Side-chain replacements in a nanobody against a Deinococci nucleotidyltransferase substrate binding protein

The site on this target, a nucleotidyltransferase substrate binding protein from Deinococci, posed a problem of mixed chemistry. Its helices and adjoining loops placed glutamates beside aliphatic side chains, so a binder had to cover nonpolar surface without stranding charged groups. Structures and outcomes alike were computed, and no affinity was measured.

Target sequence: MDRLAQRISIAHRALETLAELPLGSSADTVIRDAAIQRFEYTLEAVWKAAQLYFRECEGIDLASPKSPKGVVRACYEVGILTEAEGRWGMQMVDDRNSTAHTYNEELAKAIFSRLPEHLALMRRLLEALGRNA

Starting nanobody (VHH) sequence: EVQLVESGGGLVQAGESLRLSCAASGSISSFNVLGWYRQPPGKQREGVAAILSDGSLHYAESVKGRFAISKANAKNTVYLQMNSLRPEDTAVYYCKVARGGKQYWGQGTQVTVSS

The predicted pose of the binder on its target:
């Protein structure tokens, strides 16, 4: 149980590093690359917190083979996310999977343009995990 | 709007069995998740067993092989069969049903297992 609070805290700290970047503006490639990297770390931390939450608080083991989209679907099913939030979460996972190809300028710009909404969803999810723990 | 009432708790000795029931005021077939949760004394609430929308059953590691979740849609009731009870199973047990962004919880029923 203290492990879950620690995981949520770690994820919040990661989220704040992303939140401090100027996500709502046209950014040079340095800012954009930093934002995408921080998105990667933040989502990984949120993912770990969610998996522990399910095992300890819901009695549902989302361990291997785990699907990032499976975690989003589970959040929707247990009542943590609304249907609309679940759909946006699927886009967020697709963007995370695409970050390996951000040498592609158009893809990097597209992902960057969605980061404010991803940030909001991740913040909403972390708050819900803490409230439901 | 949905009301859940748990029953079947009580005081038992280690090794004995109990069956908990959770009666819902509406159709349980309309929910994505049906589950049992427990809060041991001085500890956080933890998940015990769940039925997901695909019909799959999930159990906390500490209860696998001893507890069984089931439902009767015609009776709008969720059950938890608890066998081989141990003192560490002592807790208030809650049922929950969930759909979308809404969760509905029962008031809880006390289970106390003495050694």
């Amino acid at each position: 149980m203290d492990r879950l609070a620690q995981r949520i805290s770690i994820a919040h700290r990661a989220l704040e590093t992303l939140a401090e970047l100027p996500l709502g503006s046209s950014a040079d490639t340095v800012i954009r690359d930093a934002a995408i990297q921080r998105f990667e770390y933040t989502l990984e931390a949120v993912w770990k917190a969610a998996q522990l939450y399910f095992r300890e608080c819901e009695g549902i083991d989302l361990a291997s083979p785990k699907s990032p989209k499976g975690v989003v679907r589970a959040c929707y099913e247990v009542g943590i996310l609304t249907e609309a939030e679940g759909r946006w979460g699927m886009q967020m996972v697709d963007d995370r999977n695409s970050t390996a190809h951000t040498y592609n300028e158009e893809l990097a710009k597209a992902i960057f343009s969605r980061l404010p909404e991803h940030l909001a969803l991740m913040r909403r999810l972390l708050e819900a995990l803490g409230r439901n723990a | 709007e949905v009301q859940l009432v748990e029953s079947g708790g009580g005081l038992v000795q280690a090794g004995e069995s109990l069956r908990l029931s959770c009666a819902a005021s509406g159709s349980i077939s309309s929910f994505n998740v049906l589950g049992w949760y427990r809060q041991p004394p001085g500890k956080q609430r933890e998940g015990v067993a769940a039925i997901l929308s695909d019909g799959s059953l999930h159990y906390a590691e500490s209860v696998k092989g001893r507890f069984a979740i089931s439902k009767a849609n015609a009776k709008n009731t969720v059950y938890l069969q608890m066998n081989s009870l141990r003192p560490e199973d002592t807790a208030v047990y809650y049922c929950k049903v969930a759909r979308g962004g809404k969760q509905y919880w029962g008031q809880g029923t006390q289970v106390t297992v003495s050694s």

Numbering was sequential along each chain, without an antibody scheme. In the starting model, the binder's CDR1 lay against target E77 and V78, its CDR2 covered target I60, and its CDR3 reached target G79. Binder Y37 and K96 engaged target E58. Each step made one replacement in the parent, the best design up to that point.

The first step, Y59M, replaced a CDR2 tyrosine that only grazed target G59. The verdict was a predicted equivalent binder, and the parent was retained. Methionine made the same marginal contact, suggesting that the phenol contributed little directly.

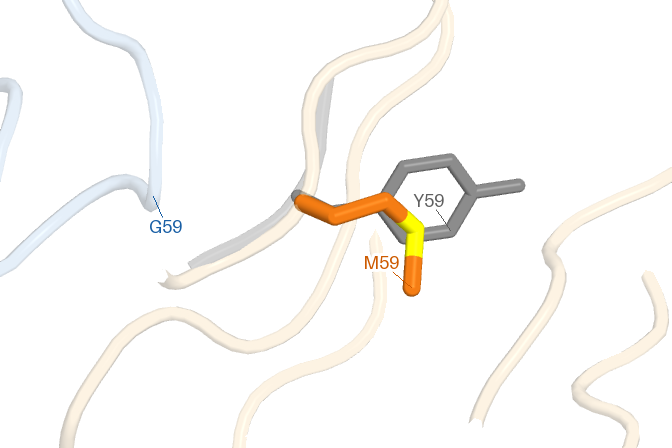
Y59M near target G59, with the old side chain gray, the new one orange and target residues blue. Each close-up shows one of several predicted models, with close polar atoms joined by dashes; only those that persist from model to model count as bonds in the text.

G100R changed a CDR3 glycine that shared a backbone hydrogen bond with target G79. Compared with the parent, it produced equivalent predicted binding and was not kept. Arginine traded that bond for packing and hydrogen bonding with target Y76 and a salt bridge to target E83, apparently an even exchange.

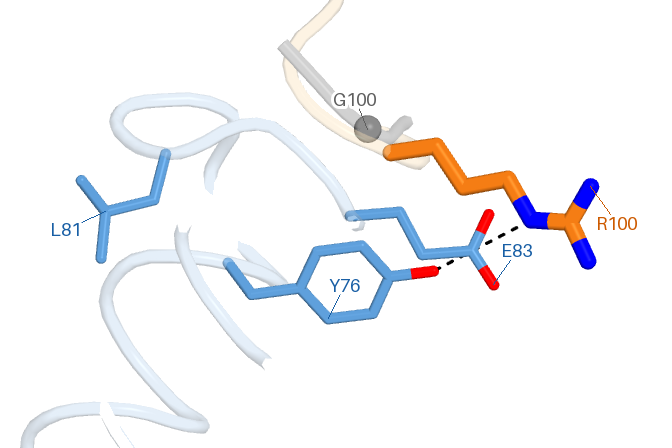
G100R with target Y76, L81 and E83.

Y59H returned to the tyrosine at the fringe of target G59. Judged against the parent, it conferred improved predicted binding and was carried forward. Histidine remained just as peripheral, and binder Q103 lost its hydrogen bond to target N132, so the contacts did not explain the gain.

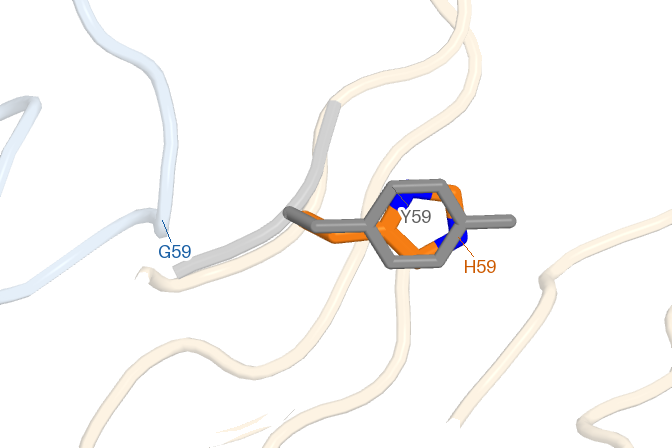
Y59H with target G59.

L52F enlarged a CDR2 leucine that rested on target I60. Predicted affinity declined sharply, and the leucine stayed. No reliable complex was obtained, so the cause was uncertain, but the ring may have lacked room in this parent.

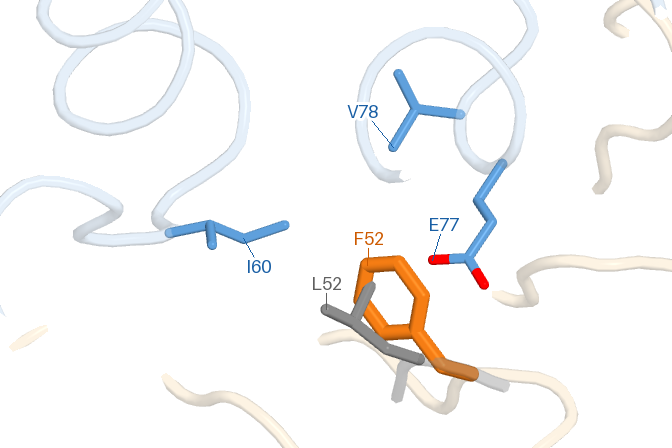
L52F with target I60, E77 and V78.

G101R replaced a CDR3 glycine that brushed target Y76, G79 and L81. The prediction was a severely impaired binder, which was discarded. The variant could not be placed with confidence; a long side chain may have obstructed the loop's approach.

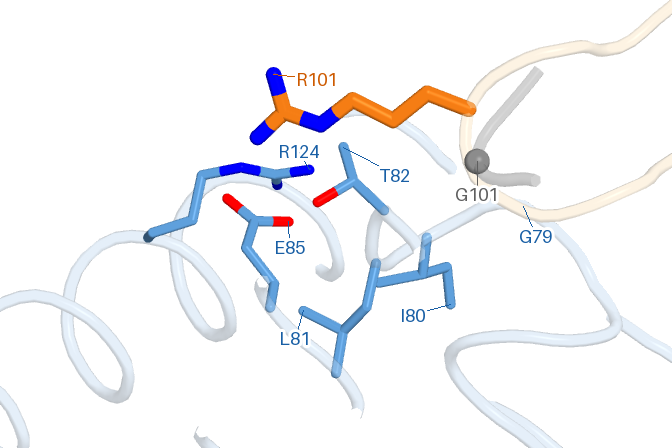
G101R laid onto the earlier design's pose, with target G79, I80, L81, T82, E85 and R124.

V33G removed a CDR1 side chain that lay against target E77 and V78. It produced tighter predicted binding and became the parent. Glycine formed a backbone-to-backbone hydrogen bond with target E77, binder N32 gained hydrogen bonds to target Y76, and binder L52 shifted onto target L62. Removing the valine probably let CDR1 settle closer, outweighing the lost contacts of binder G47 with target C57 and binder A50 with target I60.

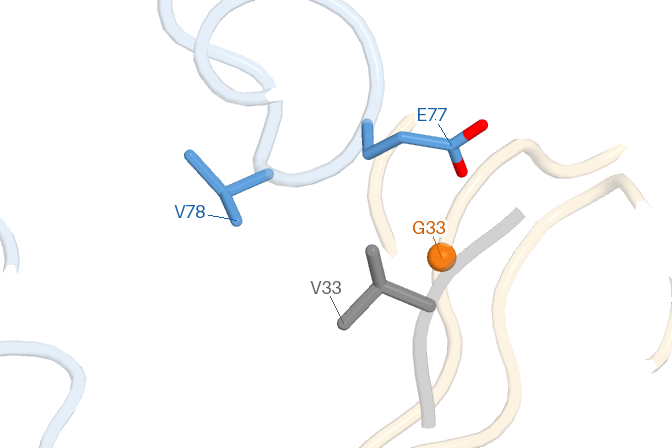
V33G with target E77 and V78.

S53H altered a CDR2 serine that hydrogen-bonded to target E77 through both side chain and backbone. It conferred no change in predicted binding and was set aside. Histidine kept the backbone bond and packed against the glutamate. Binder G47 and A50 recovered their contacts while N32 and L52 lost some of theirs, and these changes may have cancelled.

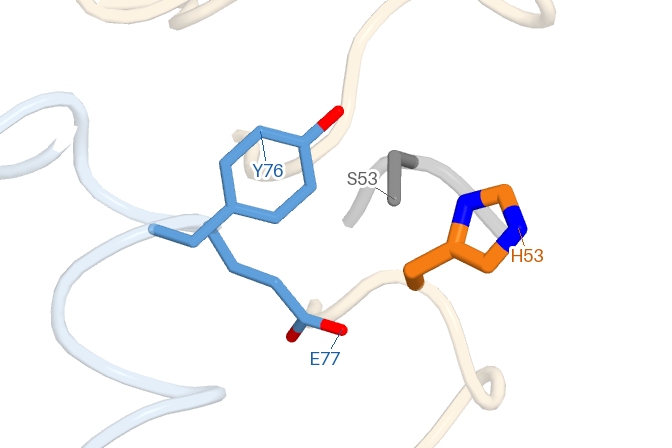
S53H with target Y76 and E77.

G101S added a small side chain to the glycine now skirting target G79, I80, L81 and T82. Predicted affinity declined, and glycine was retained. Serine added only a faint contact with target R124, although binder Q103 regained its bond to target N132. Together with the arginine result, this suggested that the loop needed glycine's flexibility or small size.

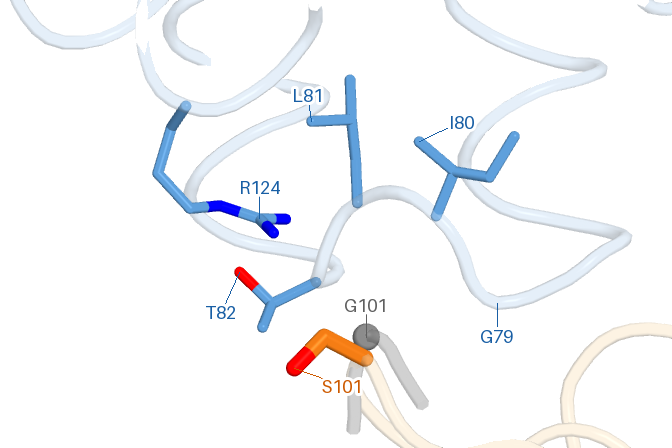
G101S with target G79, I80, L81, T82 and R124.

L52P replaced the leucine now lying on target L62 and E77. The verdict was a predicted equivalent binder, leaving the parent unchanged. Proline covered the same residues, and a new bond from binder N32 to the target E77 backbone may have offset the hydrogen bonds that CDR1 lost.

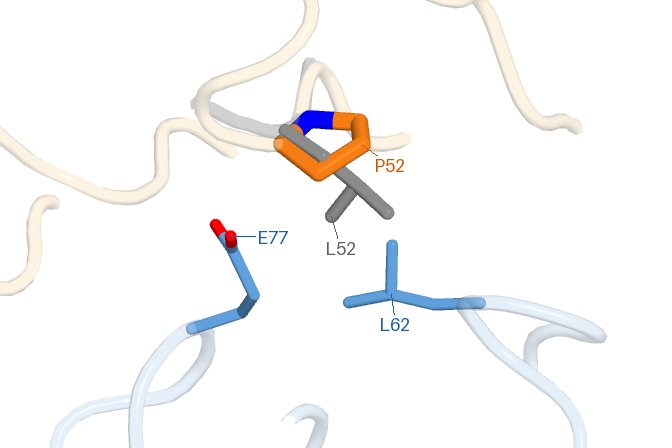
L52P with target L62 and E77.

G33D introduced a carboxylate at the glycine bonded to the backbone of target E77. Compared with the parent, it produced far looser predicted binding and was dropped. No dependable pose emerged. Aspartate probably crowded the close approach and may also have repelled the glutamate.

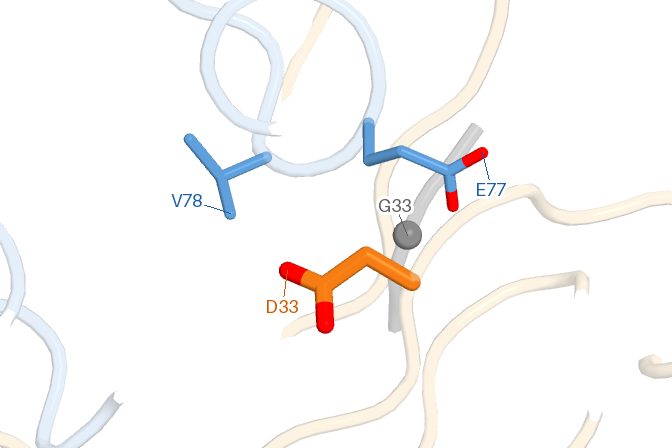
G33D with target E77 and V78.

L52F was tried again, now in the parent carrying G33, where the leucine touched target L62 and E77. It conferred greatly improved predicted binding and was adopted. The ring packed across target I60, A74 and E77. Binder S53 gained a hydrogen bond to target R73, and binder G47 and Q103 regained theirs to target C57 and N132, though Q103 released target V78. Only V33G distinguished this background from the earlier attempt, so removing the valine probably made room for the ring to fill a nonpolar patch.

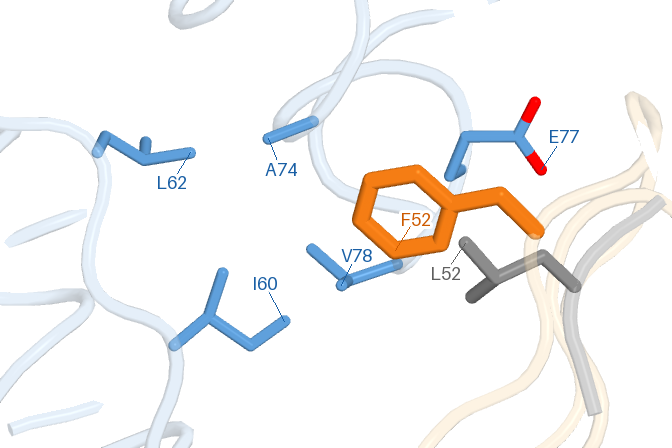
L52F with target I60, L62, A74, E77 and V78.

N32F replaced a CDR1 asparagine that hydrogen-bonded to target Y76 and packed against it and E77. Predicted affinity held steady, and asparagine stayed. Phenylalanine lay on target Y76, E77 and E83, its broader packing apparently compensating for the missing hydrogen bonds.

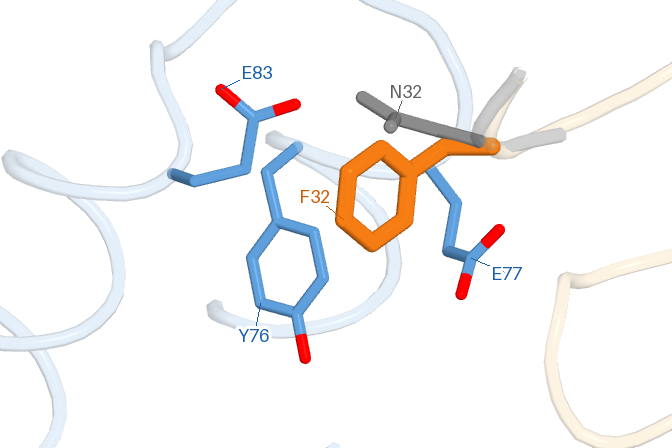
N32F with target Y76, E77 and E83.

H58W enlarged a CDR2 histidine resting on target I60. The prediction was a severely impaired binder, and it was rejected. Tryptophan still touched that isoleucine, but binder G47 and Q103 formed new bonds to target E58, while N32 and G33 lost bonds to target Y76 and E77. The binder appeared to have shifted at the expense of CDR1.

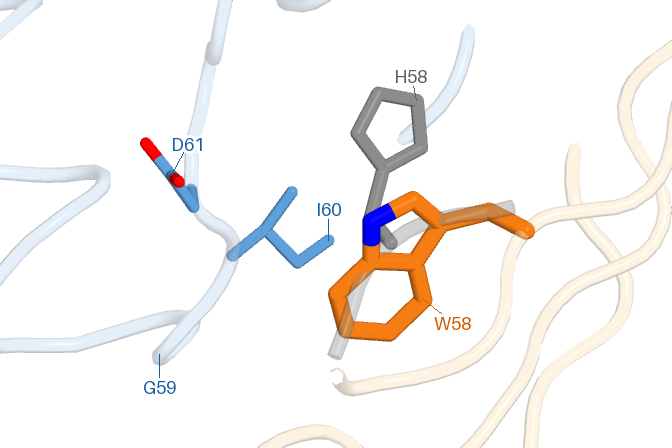
H58W with target G59, I60 and D61.

F52V shrank the residue spanning target I60, A74 and E77. It produced far looser predicted binding, so phenylalanine was kept. Valine reached only the glutamate, and binder N32, G33 and S53 each lost hydrogen bonding, although N32 found the target E77 backbone. The short side chain probably left the nonpolar patch unfilled.

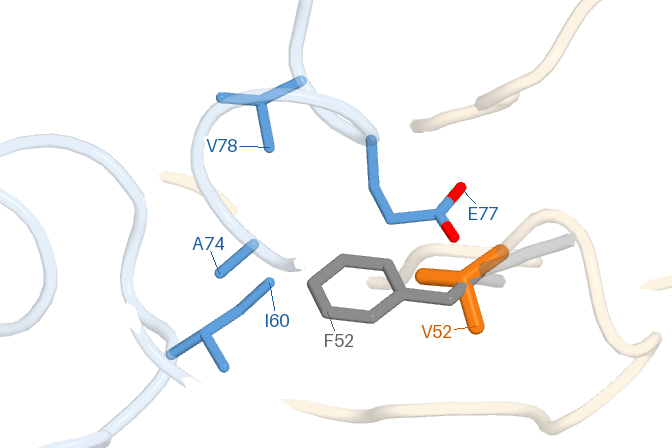
F52V with target I60, A74, E77 and V78.

H58F put a nonpolar ring in place of the histidine on target I60. Judged against the parent, it conferred greatly diminished predicted binding and was not retained. Phenylalanine packed on target G59 and I60, and binder Q103 switched from target N132 to the V78 backbone. These modest changes did not explain so large a loss, although both replacements at this position were consistent with a need for histidine's smaller, more polar ring.

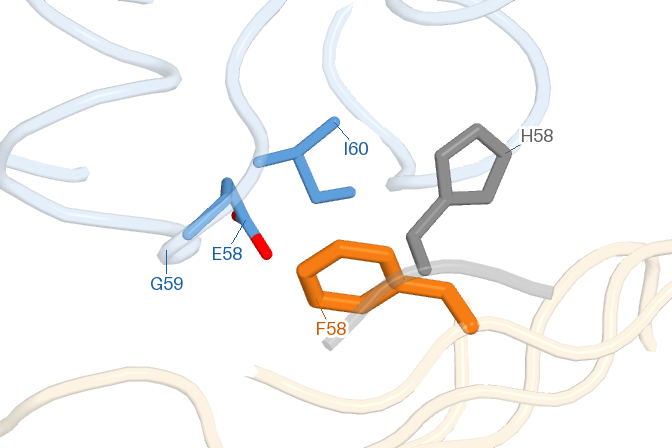
H58F with target E58, G59 and I60.

G33R placed a cation at the glycine whose backbone bonded to target E77. Predicted affinity declined sharply, and the variant, which had no credible bound arrangement, was discarded. Since valine, aspartate and arginine all fared worse than glycine, space probably mattered more than charge.

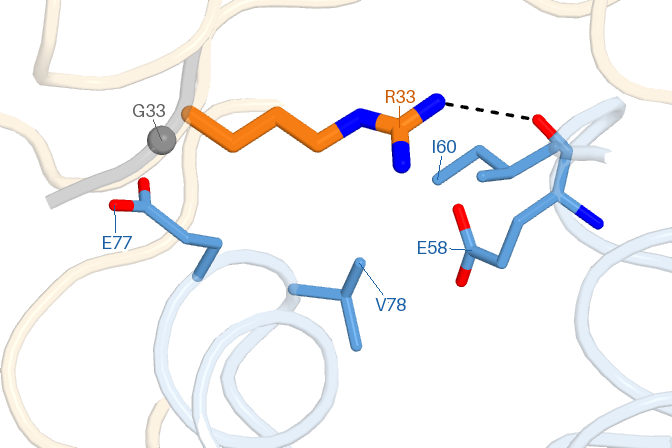
G33R with target E58, I60, E77 and V78.

S53K replaced the serine that now hydrogen-bonded to both target R73 and E77. The verdict was a severely impaired binder by prediction, and serine stayed. Lysine kept only the backbone bond to the glutamate, and binder N32 and G33 also lost hydrogen bonding. Histidine had been tolerated before the bond to R73 existed; lysine probably forfeited that link while bringing a positive charge near the arginine.

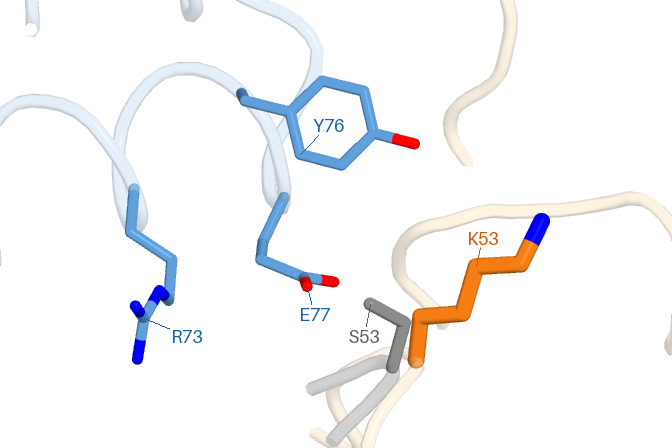
S53K with target R73, Y76 and E77.

The best design overall carried V33G+L52F+Y59H. It had a confidently modelled interface and was predicted to bind far better than the starting nanobody.

Final sequence: EVQLVESGGGLVQAGESLRLSCAASGSISSFNGLGWYRQPPGKQREGVAAIFSDGSLHHAESVKGRFAISKANAKNTVYLQMNSLRPEDTAVYYCKVARGGKQYWGQGTQVTVSS

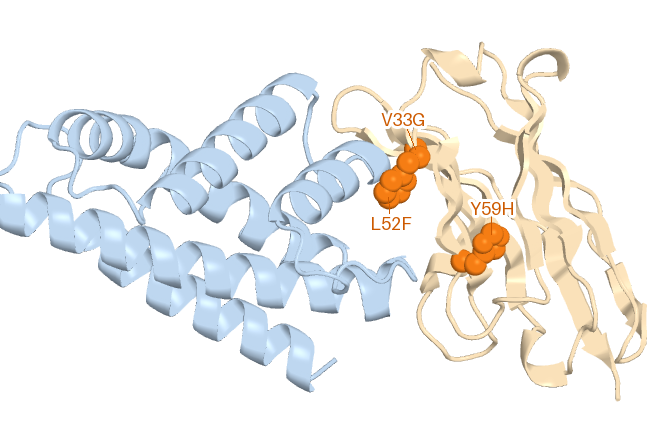
The final complex, with the target pale blue, the binder pale orange and side chains that differ from the start as orange spheres.

The predictions favored a binder that brought its backbone close to target E77 and covered target I60 and A74. This called for glycine at binder position 33 and, only in its company, phenylalanine at 52. They also favored a small hydroxyl side chain at binder 53 to link target R73 and E77, histidine at 58 against target I60, glycine at 101 and, for unexplained reasons, histidine at 59. Binder Y37 and K96 held target E58, D54 formed a salt bridge with target R73, and A98 packed on target V78, but none of these was varied. Binder positions 32 and 100 accepted larger residues without benefit. The changes to avoid, by prediction, were side chains at 33 or 101, valine at 52, lysine at 53, and larger, less polar rings at 58.